How a nanobody meets a VVA0879 family protein: a residue-by-residue walk-through

The target is a VVA0879 family protein from the bacterium Ruthenibacterium lactatiformans, and the binder is a nanobody, a single antibody domain that makes contact mainly through three loops, CDR1 to CDR3. Both chains are numbered sequentially from their first residue.

Target sequence: MKYKKIQTEQQWLNEGIAKYGAWIPNWRFKCPCCGRINTAEEFDKVGLDVEDASQFCIGNFKKKTGCNYATMRTISRHNEGCRLIRFDDGRRLAVFDFSD

Starting nanobody: QVQLVESGGGLVQAGDSLRLSCAASGRISFIFLTAWFRQAPGKEREFVAAIKKNSDSTYYADSVRGRFTISKDNAKNTVNLRMNSLKSEDTAIYYCAAGSFGVRVDDVDPSKYPYWGQGTQVTVSS

Modelled complex:
């Protein structure tokens, strides 16, 4: 599979912190399918884990908003708009790209 | 580097309460979940409770649900475990652990936690 970037957790977190600061609810993620910018804060407002904003477009959970794309569920058509994060324990996680 | 330091352990009587604290320092932006584990002599490390840093989600092992309460103070980078109605089987070394991005609050596997404190002893006498 081809991803926009492949990063360690440290590299990815450092990039996000440099762009948005250390408060994850302020981070902005771009859905590669529909282009919507989803924030971790808006996931919190609908009772979802704020970290899920990196993997799910909000339309999975909210009508008429975004789309139903999810990185770890959906067959690879949009992976070139996603990043792959490698963790020290061998876990890998596909996440949305950051927004502008 | 993330450093975790537990405090508040000690010797208490059955039925007593005790409050453990876990203070985080260093690269605290890498902490997404804080959990307490415990290990009694001759046993494997056992999950006790966890709390997410960026939400109010908590999860408790069945053996402590209703007796223990996990809480956080993000301004002080601390997580606390209030232990009520202590029993002799709660005797253990209690470890604070911190989880990385995407670890779920109900993940009881210690291998999912990259950061660990050195532990604090809790001893409950009858």
């Amino acid at each position: 599979m081809k991803y926009k970037k492949i990063q360690t957790e440290q590299q990815w977190l450092n990039e996000g912190i440099a762009k948005y600061g250390a408060w994850i609810p302020n981070w902005r993620f771009k859905c590669p399918c529909c282009g919507r910018i989803n924030t971790a804060e808006e996931f919190d407002k609908v009772g979802l884990d704020v970290e899920d904003a990196s993997q799910f477009c909000i339309g999975n959970f909210k009508k008429k908003t975004g789309c139903n794309y999810a990185t770890m569920r959906t067959i690879s058509r949009h992976n070139e708009g996603c990043r792959l994060i490698r963790f020290d324990d061998g876990r890998r996680l596909a996440v949305f790209d950051f927004s502008d | 580097q993330v450093q975790l330091v537990e405090s508040g352990g000690g010797l208490v009587q059955a039925g007593d309460s005790l409050r453990l604290s876990c203070a985080a320092s260093g690269r605290i932006s890498f902490i997404f979940l804080t959990a307490w584990f415990r290990q009694a002599p001759g046993k494997e490390r056992e999950f006790v409770a966890a709390i997410k840093k960026n939400s109010d989600s908590t999860y408790y092992a069945d053996s402590v649900r209703g007796r223990f309460t996990i809480s956080k103070d993000n301004a002080k980078n601390t997580v606390n475990l209030r232990m009520n109605s202590l029993k002799s089987e709660d005797t253990a070394i209690y470890y604070c652990a911190a989880g990385s991005f995407g670890v779920r609050v109900d993940d009881v596997d210690p291998s999912k936690y990259p950061y660990w404190g050195q532990g604090t002893q809790v001893t409950v006498s009858s």

Every structure and every binding outcome below is a calculation; nothing here was measured.

In the starting model, CDR1 lies along a target helix, with F30 against Q10 and L13, and F32 against L13, I24 and E51. In CDR2, K52 forms salt bridges with target D49 and E51, while N54 touches I24. CDR3 supplies the centre: F101 sits among W12, E51, S54, F87 and L93, flanked by S100, which hydrogen-bonds to R91, and G102, whose backbone hydrogen-bonds to E51. This starting design is the first current lead.

1. The first mutant carries F30L in CDR1, N54Y in CDR2 and K112E in CDR3. The binder bearing them is predicted to perform about like the current lead, which stays unchanged. L30 touches target E9, Q10 and L13 only lightly, where F30 packed firmly on Q10 and L13. Y54 reaches W23, I24, P25 and V50, where N54 met I24 alone. Residue 112 has no steady contact either way. Perhaps the larger aromatic surface at 54 offsets the loss at 30.

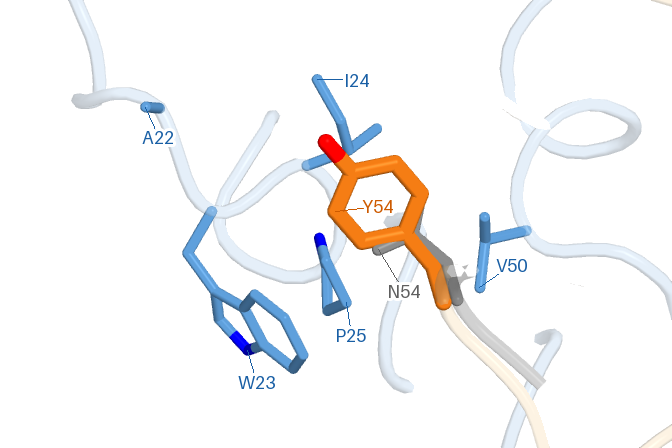
Starting side chain in gray and its replacement in orange: N54Y beside target residues A22, W23, I24, P25 and V50, in blue. Only one of the repeated predictions is pictured each time, with dashes for its possible hydrogen bonds; the text follows the consensus of the predictions, so the two can differ.

2. The next mutant combines three CDR3 mutations, S100G, G102L and S111R. In this variant, the predicted bond with the target is far weaker than in the current lead, which is kept. The mutant's placement is too uncertain to read new contacts. In the lead, S100 packs on target F87 and hydrogen-bonds to R91, and G102 holds E51 through its backbone. Glycine has no side chain to replace serine's hydrogen bond, a likely part of the loss, though the three mutations cannot be separated.

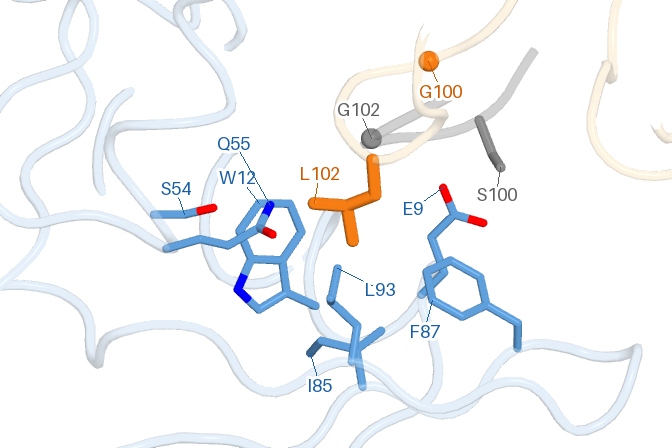
S100G and G102L, with target residues E9, W12, S54, Q55, I85, F87 and L93.

3. This mutant pairs F30V in CDR1 with G102S in CDR3. As a variant of the current lead, it is predicted to be a far weaker binder of the target, and the lead stays. Again the model offers no reliable placement. F30 had packed on target Q10 and L13, and G102 had bonded to E51 through its backbone. Valine is smaller and has no ring, but leucine, also ringless, was tolerated in mutant 1. That leaves G102S under suspicion, without proof.

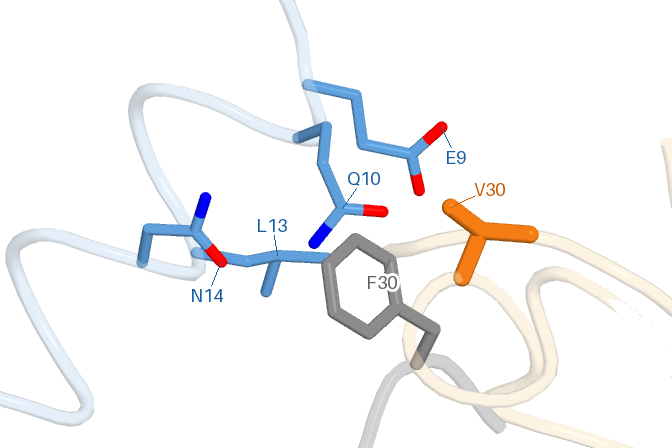
F30V, with target residues E9, Q10, L13 and N14.

4. Here S100G and K112D, both in CDR3, come together. The annotation would read: probably a worse binder, by a plain margin in the predictions, so the lead is kept. The mutant's contacts cannot be read with confidence. S100 had touched F87 and hydrogen-bonded to R91, whereas K112 had no steady target contact. The likelier loss is therefore the serine side chain, although K112D has not been tested alone.

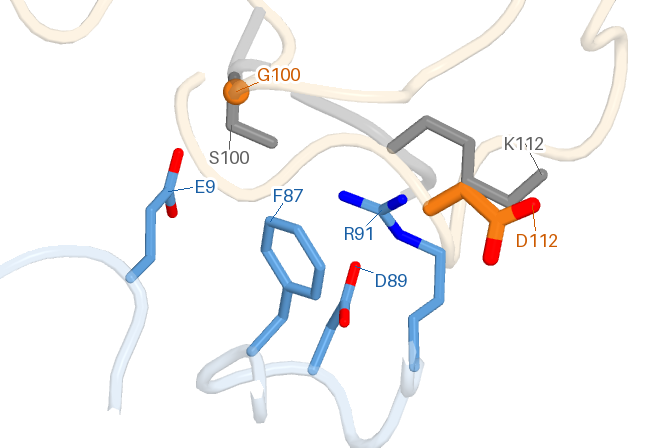
S100G and K112D, with target residues E9, F87, D89 and R91.

5. N54Y returns, now joined by S111K in CDR3. The binder bearing this pair is predicted to outperform the current lead, and both mutations are carried forward. Y54 again spreads over target W23, I24, P25 and V50, a mostly hydrophobic patch that suits an aromatic ring. K111, like S111, only grazes D89, though its positive charge may be welcome near that acid. Since N54Y also appeared in the neutral mutant 1, the gain cannot be assigned to it alone.

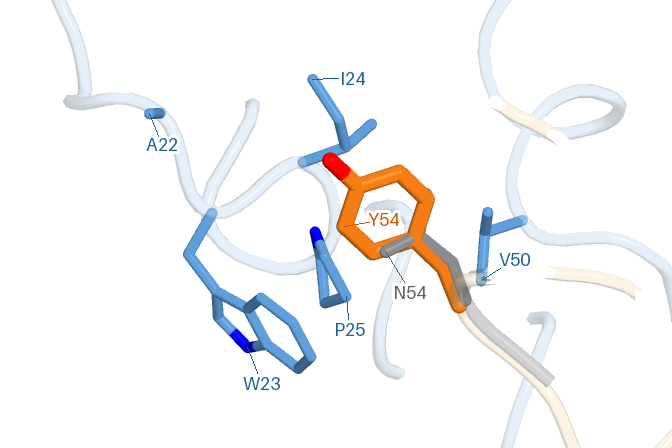
N54Y, with target residues A22, W23, I24, P25 and V50.

6. This mutant changes F32M in CDR1, K52W in CDR2 and V103K in CDR3. In this variant, the predicted bond with the target is far weaker than in the current lead, which stays. No dependable placement emerges. In the lead, F32 packs on target L13, I24 and E51, K52 forms a salt bridge with E51, and V103 only brushes E51 and R91. Tryptophan cannot supply lysine's charge, so a lost salt bridge is a reasonable suspect among the three changes.

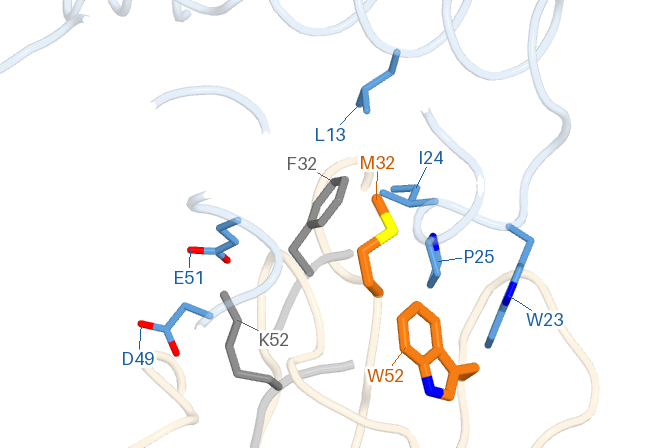
F32M and K52W, with target residues L13, W23, I24, P25, D49 and E51.

7. K52E in CDR2 is combined with G102W and R104F in CDR3. As a variant of the current lead, this mutant is predicted to be a far weaker binder, and the lead is kept. Its placement is unreliable. K52 had bridged to target E51, and G102 had lightly touched E51 and R91; R104 had no steady contact. K52E puts a negative charge where a positive one faced an acid, so repulsion probably contributes. The bulky tryptophan at 102 may matter too.

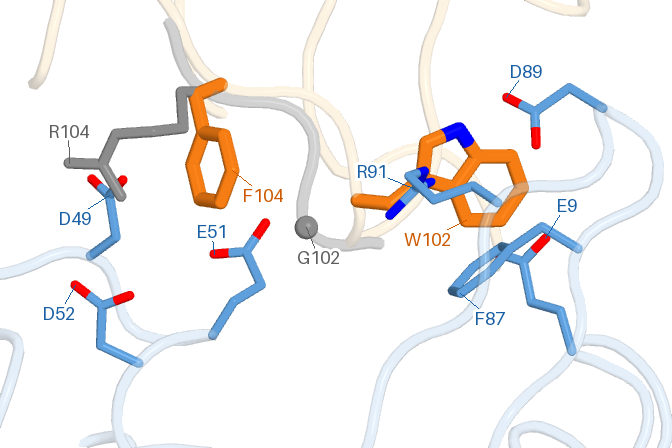
G102W and R104F, laid onto the earlier design's pose, with target residues E9, D49, E51, D52, F87, D89 and R91.

8. Two arginines enter: F30R in CDR1 and S57R in CDR2. The annotation would read: probably a better binder, on the predictions, and both mutations join the lead. R30 keeps contact with target Q10, now with a hydrogen bond, and adds a salt bridge to D88, while giving up L13. R57 turns S57's light touch on D49 into salt bridges with D44 and D49, and its side chain hydrogen-bonds to the backbone of G47 and L48. K52 also packs on D49, while F101 loses a backbone hydrogen bond to E9. Positive charge facing acidic residues plausibly explains the gain, but the two arginines are not separated.

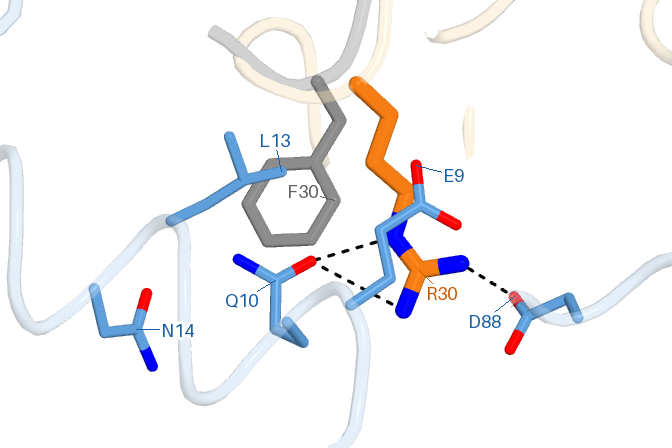
F30R, with target residues E9, Q10, L13, N14 and D88.

9. Three CDR2 mutations follow: Y54M, S55Y and R57L. The binder bearing them is predicted to fall far short of the current lead, which stays. The mutant has no trustworthy placement. The lead had Y54 across target W23, I24, P25 and V50, S55 lightly touching D44, and R57 bridging D44 and D49. Leucine has no charge with which to keep those salt bridges, probably one cause among several.

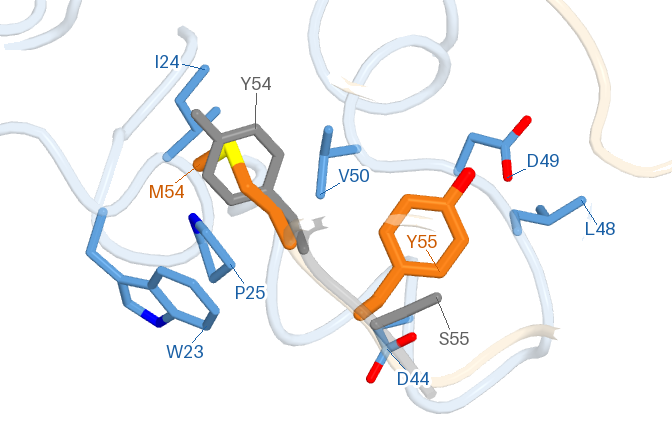
Y54M and S55Y, laid onto the earlier design's pose, with target residues W23, I24, P25, D44, L48, D49 and V50.

10. S29Y in CDR1 is paired with K53R in CDR2. In this variant, the predicted bond with the target is about as strong as in the current lead, so the lead is unchanged. Y29 packs on target Q10, L13 and I17 and hydrogen-bonds to Q10, where S29 made only light contact. R53, like K53, merely grazes W23. Nearby, R30 gains a salt bridge with E9 but no longer packs on Q10, and F32 lets go of L13. New contacts seem to be traded for old ones.

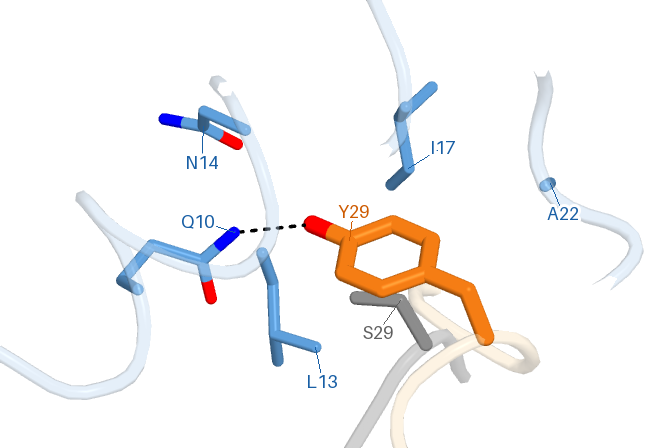
S29Y, with target residues Q10, L13, N14, I17 and A22.

11. This mutant holds R30S in CDR1, K53R in CDR2 and G102R in CDR3. As a variant of the current lead, it is predicted to be a weaker binder, and the lead stays. R102 looks busy: it bridges to target D52, hydrogen-bonds to Q55 and packs on E51, Q55 and L93, while keeping its backbone bond to E51. But S30 loses R30's hydrogen bond to Q10 and its salt bridge to D88, and K52 no longer packs on D49. The missing charge at 30 may outweigh what R102 adds.

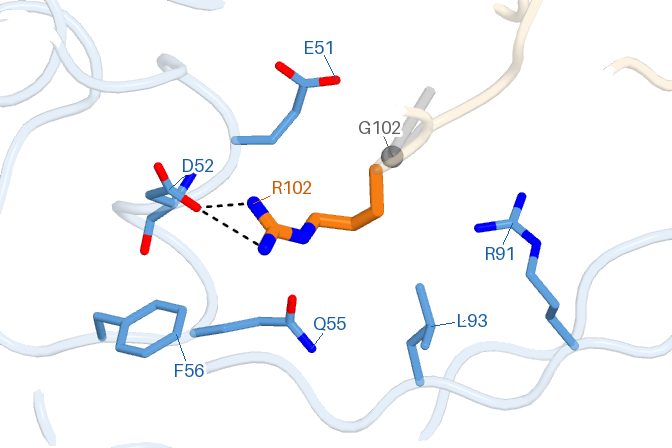
G102R, with target residues E51, D52, Q55, F56, R91 and L93.

12. Next come Y54H and S55K in CDR2, with F101W in CDR3. The annotation would read: probably a worse binder, by a plain margin in the predictions; the lead is kept. W101 gains contact with target L13, I24, W27, F29 and S54 but loses Q55 and L93. H54 drops P25. K55 gains a salt bridge with D44, just as R57 loses its own. Tryptophan may simply be larger than this pocket prefers, yet the contacts alone do not settle the result.

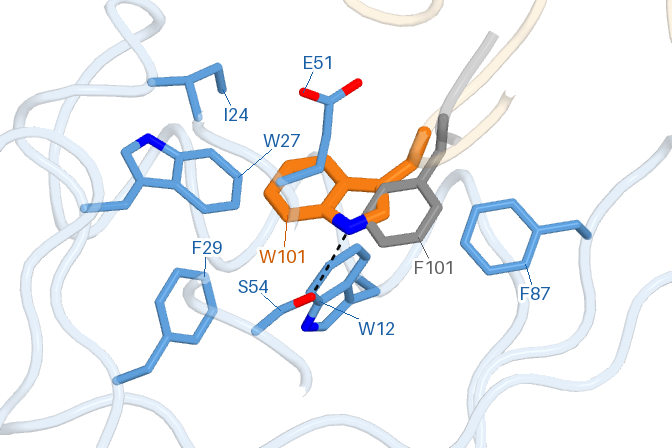
F101W, with target residues W12, I24, W27, F29, E51, S54 and F87.

13. Three CDR1 mutations arrive together: R27Y, S29Y and L33V. The binder bearing them is predicted to outperform the current lead, and all three are carried forward. Y27 still packs on target Q10 and adds a hydrogen bond to N14. Y29 now packs on I17 and A22, where S29 made only light contact. R30 no longer packs on Q10, and residue 33 has no steady contact before or after. The tyrosines' rings and hydroxyls suit this mixed surface, though S29Y with K53R was neutral earlier, so the credit belongs to the set.

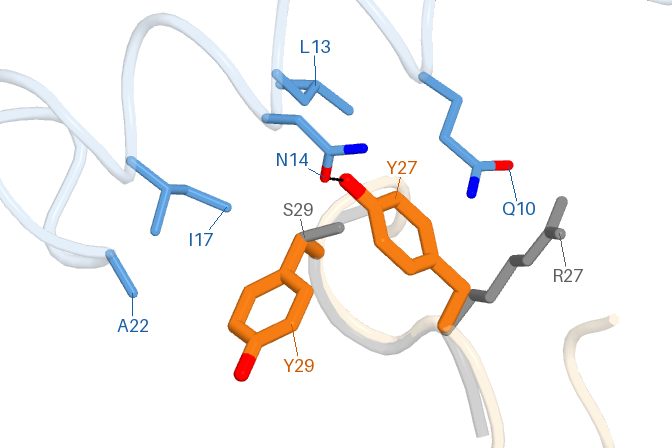
R27Y and S29Y, with target residues Q10, L13, N14, I17 and A22.

14. F32Y in CDR1 is joined by F101L in CDR3. In this variant, the predicted bond with the target is weaker than in the current lead, which stays. Y32 keeps target I24 and E51 but loses L13 and V50. L101 keeps W12, E51, F87 and L93 but loses Q55, and G102's backbone bond to E51 disappears. Tyrosine's added polarity and leucine's missing ring probably both suit these greasy surroundings less well.

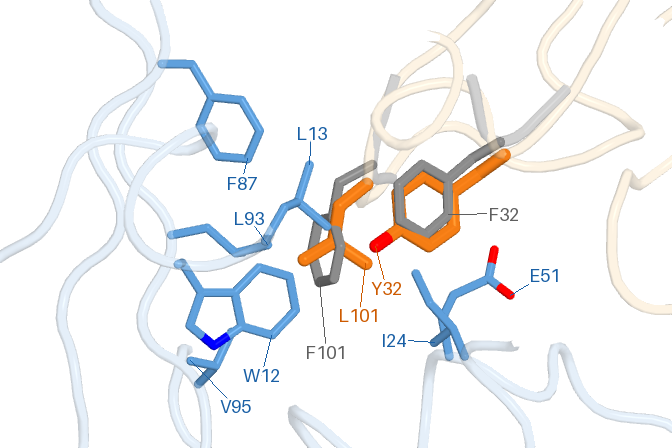
F32Y and F101L, with target residues W12, L13, I24, E51, F87, L93 and V95.

15. The mutant here has Y29I in CDR1, with F101E and Y115V in CDR3. As a variant of the current lead, it is predicted to be a far weaker binder, and the lead is kept. I29 actually touches more, adding target L13 and I24, and residue 115 has no steady contact. E101 gains a hydrogen bond to S54, but salt bridges from R30 to D88 and K52 to D49 vanish, as does G102's bond to E51. A negative charge placed beside E51 and among hydrophobic residues is the likeliest problem.

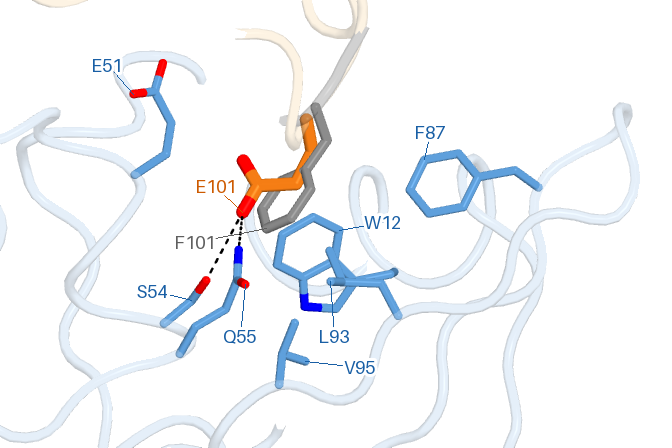
F101E, with target residues W12, E51, S54, Q55, F87, L93 and V95.

16. R30K in CDR1 meets S100D and F101N in CDR3. The annotation would read: probably a much worse binder, on the predictions; the lead stays. K30 keeps the salt bridge to target D88 but loses the hydrogen bond to Q10. D100 bridges to R91 yet sits near the like-charged E9. N101 retains only F87, losing W12, E51, Q55, L93 and the backbone bond to R91. A small polar side chain probably cannot fill the space of phenylalanine.

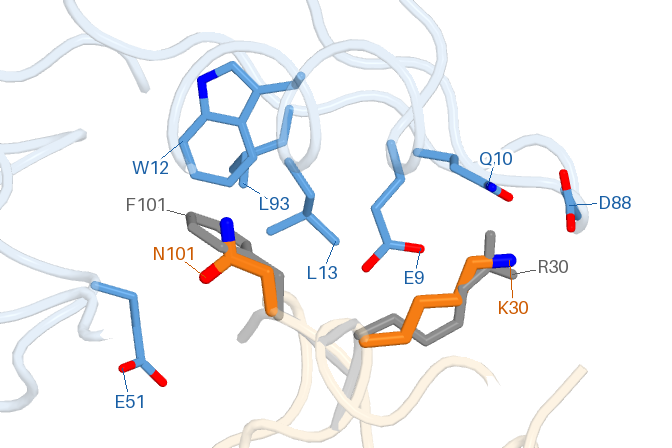
R30K and F101N, with target residues E9, Q10, W12, L13, E51, D88 and L93.

17. The last mutant combines R30Y in CDR1, R57N in CDR2 and G102E in CDR3. The binder bearing them is predicted to fall far short of the current lead, which is kept. Y30 packs on target E9, Q10 and L13 but loses the salt bridge to D88. N57 keeps only a hydrogen bond to D49. E102 bridges to R91, while the backbone bonds from 102 to E51 and from F101 to R91 are lost. Removing two positive charges from an acidic surface probably hurts most.

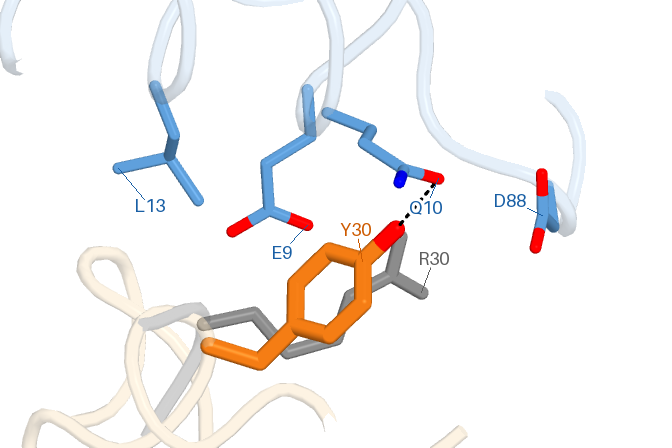
R30Y, with target residues E9, Q10, L13 and D88.

The overall best is therefore the mutant from trial 13, predicted to bind far better than the starting design. It carries R27Y, S29Y, F30R, L33V, N54Y, S57R and S111K.

Final nanobody: QVQLVESGGGLVQAGDSLRLSCAASGYIYRIFVTAWFRQAPGKEREFVAAIKKYSDRTYYADSVRGRFTISKDNAKNTVNLRMNSLKSEDTAIYYCAAGSFGVRVDDVDPKKYPYWGQGTQVTVSS

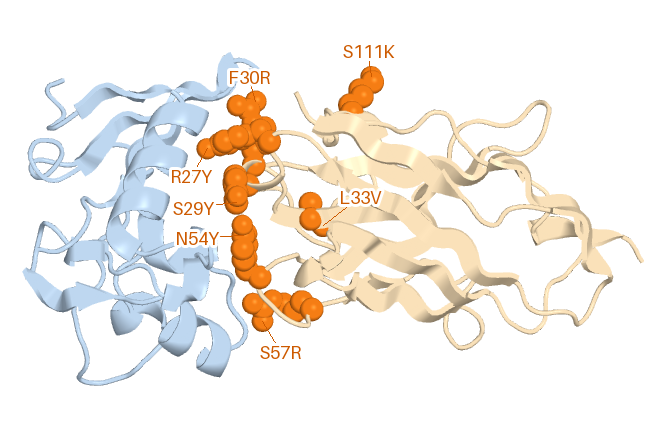
The whole final complex, target in pale blue and binder in pale orange, with the side chains that differ from the start as orange spheres.

What this target wants, as far as the predictions go, is a greasy centre ringed by positive charge. At 101, they favor phenylalanine among target W12, E51, F87 and L93: tryptophan, leucine, glutamate and asparagine all appeared in weaker mutants, though always with other mutations. Phenylalanine is likewise favored at 32, and tyrosine at 54, against W23, I24, P25 and V50.

Around that centre, the target's acids call for basic side chains: lysine at 52 for D49 and E51, arginine at 57 for D44 and D49, and arginine at 30 for D88. Lysine at 30 kept the D88 bridge, but in a mutant that failed for possibly different reasons. Tyrosines at 27 and 29 look useful as part of a set.

Serine at 100 and glycine at 102 are best left alone. Every mutant that changed either one was predicted to be weaker, even when the new side chain made extra contacts, though none tested the position by itself. Above all, the predictions advise against acids at 52 and 101, against trading away the arginines at 30 and 57, and against judging a mutation only by the contacts it gains.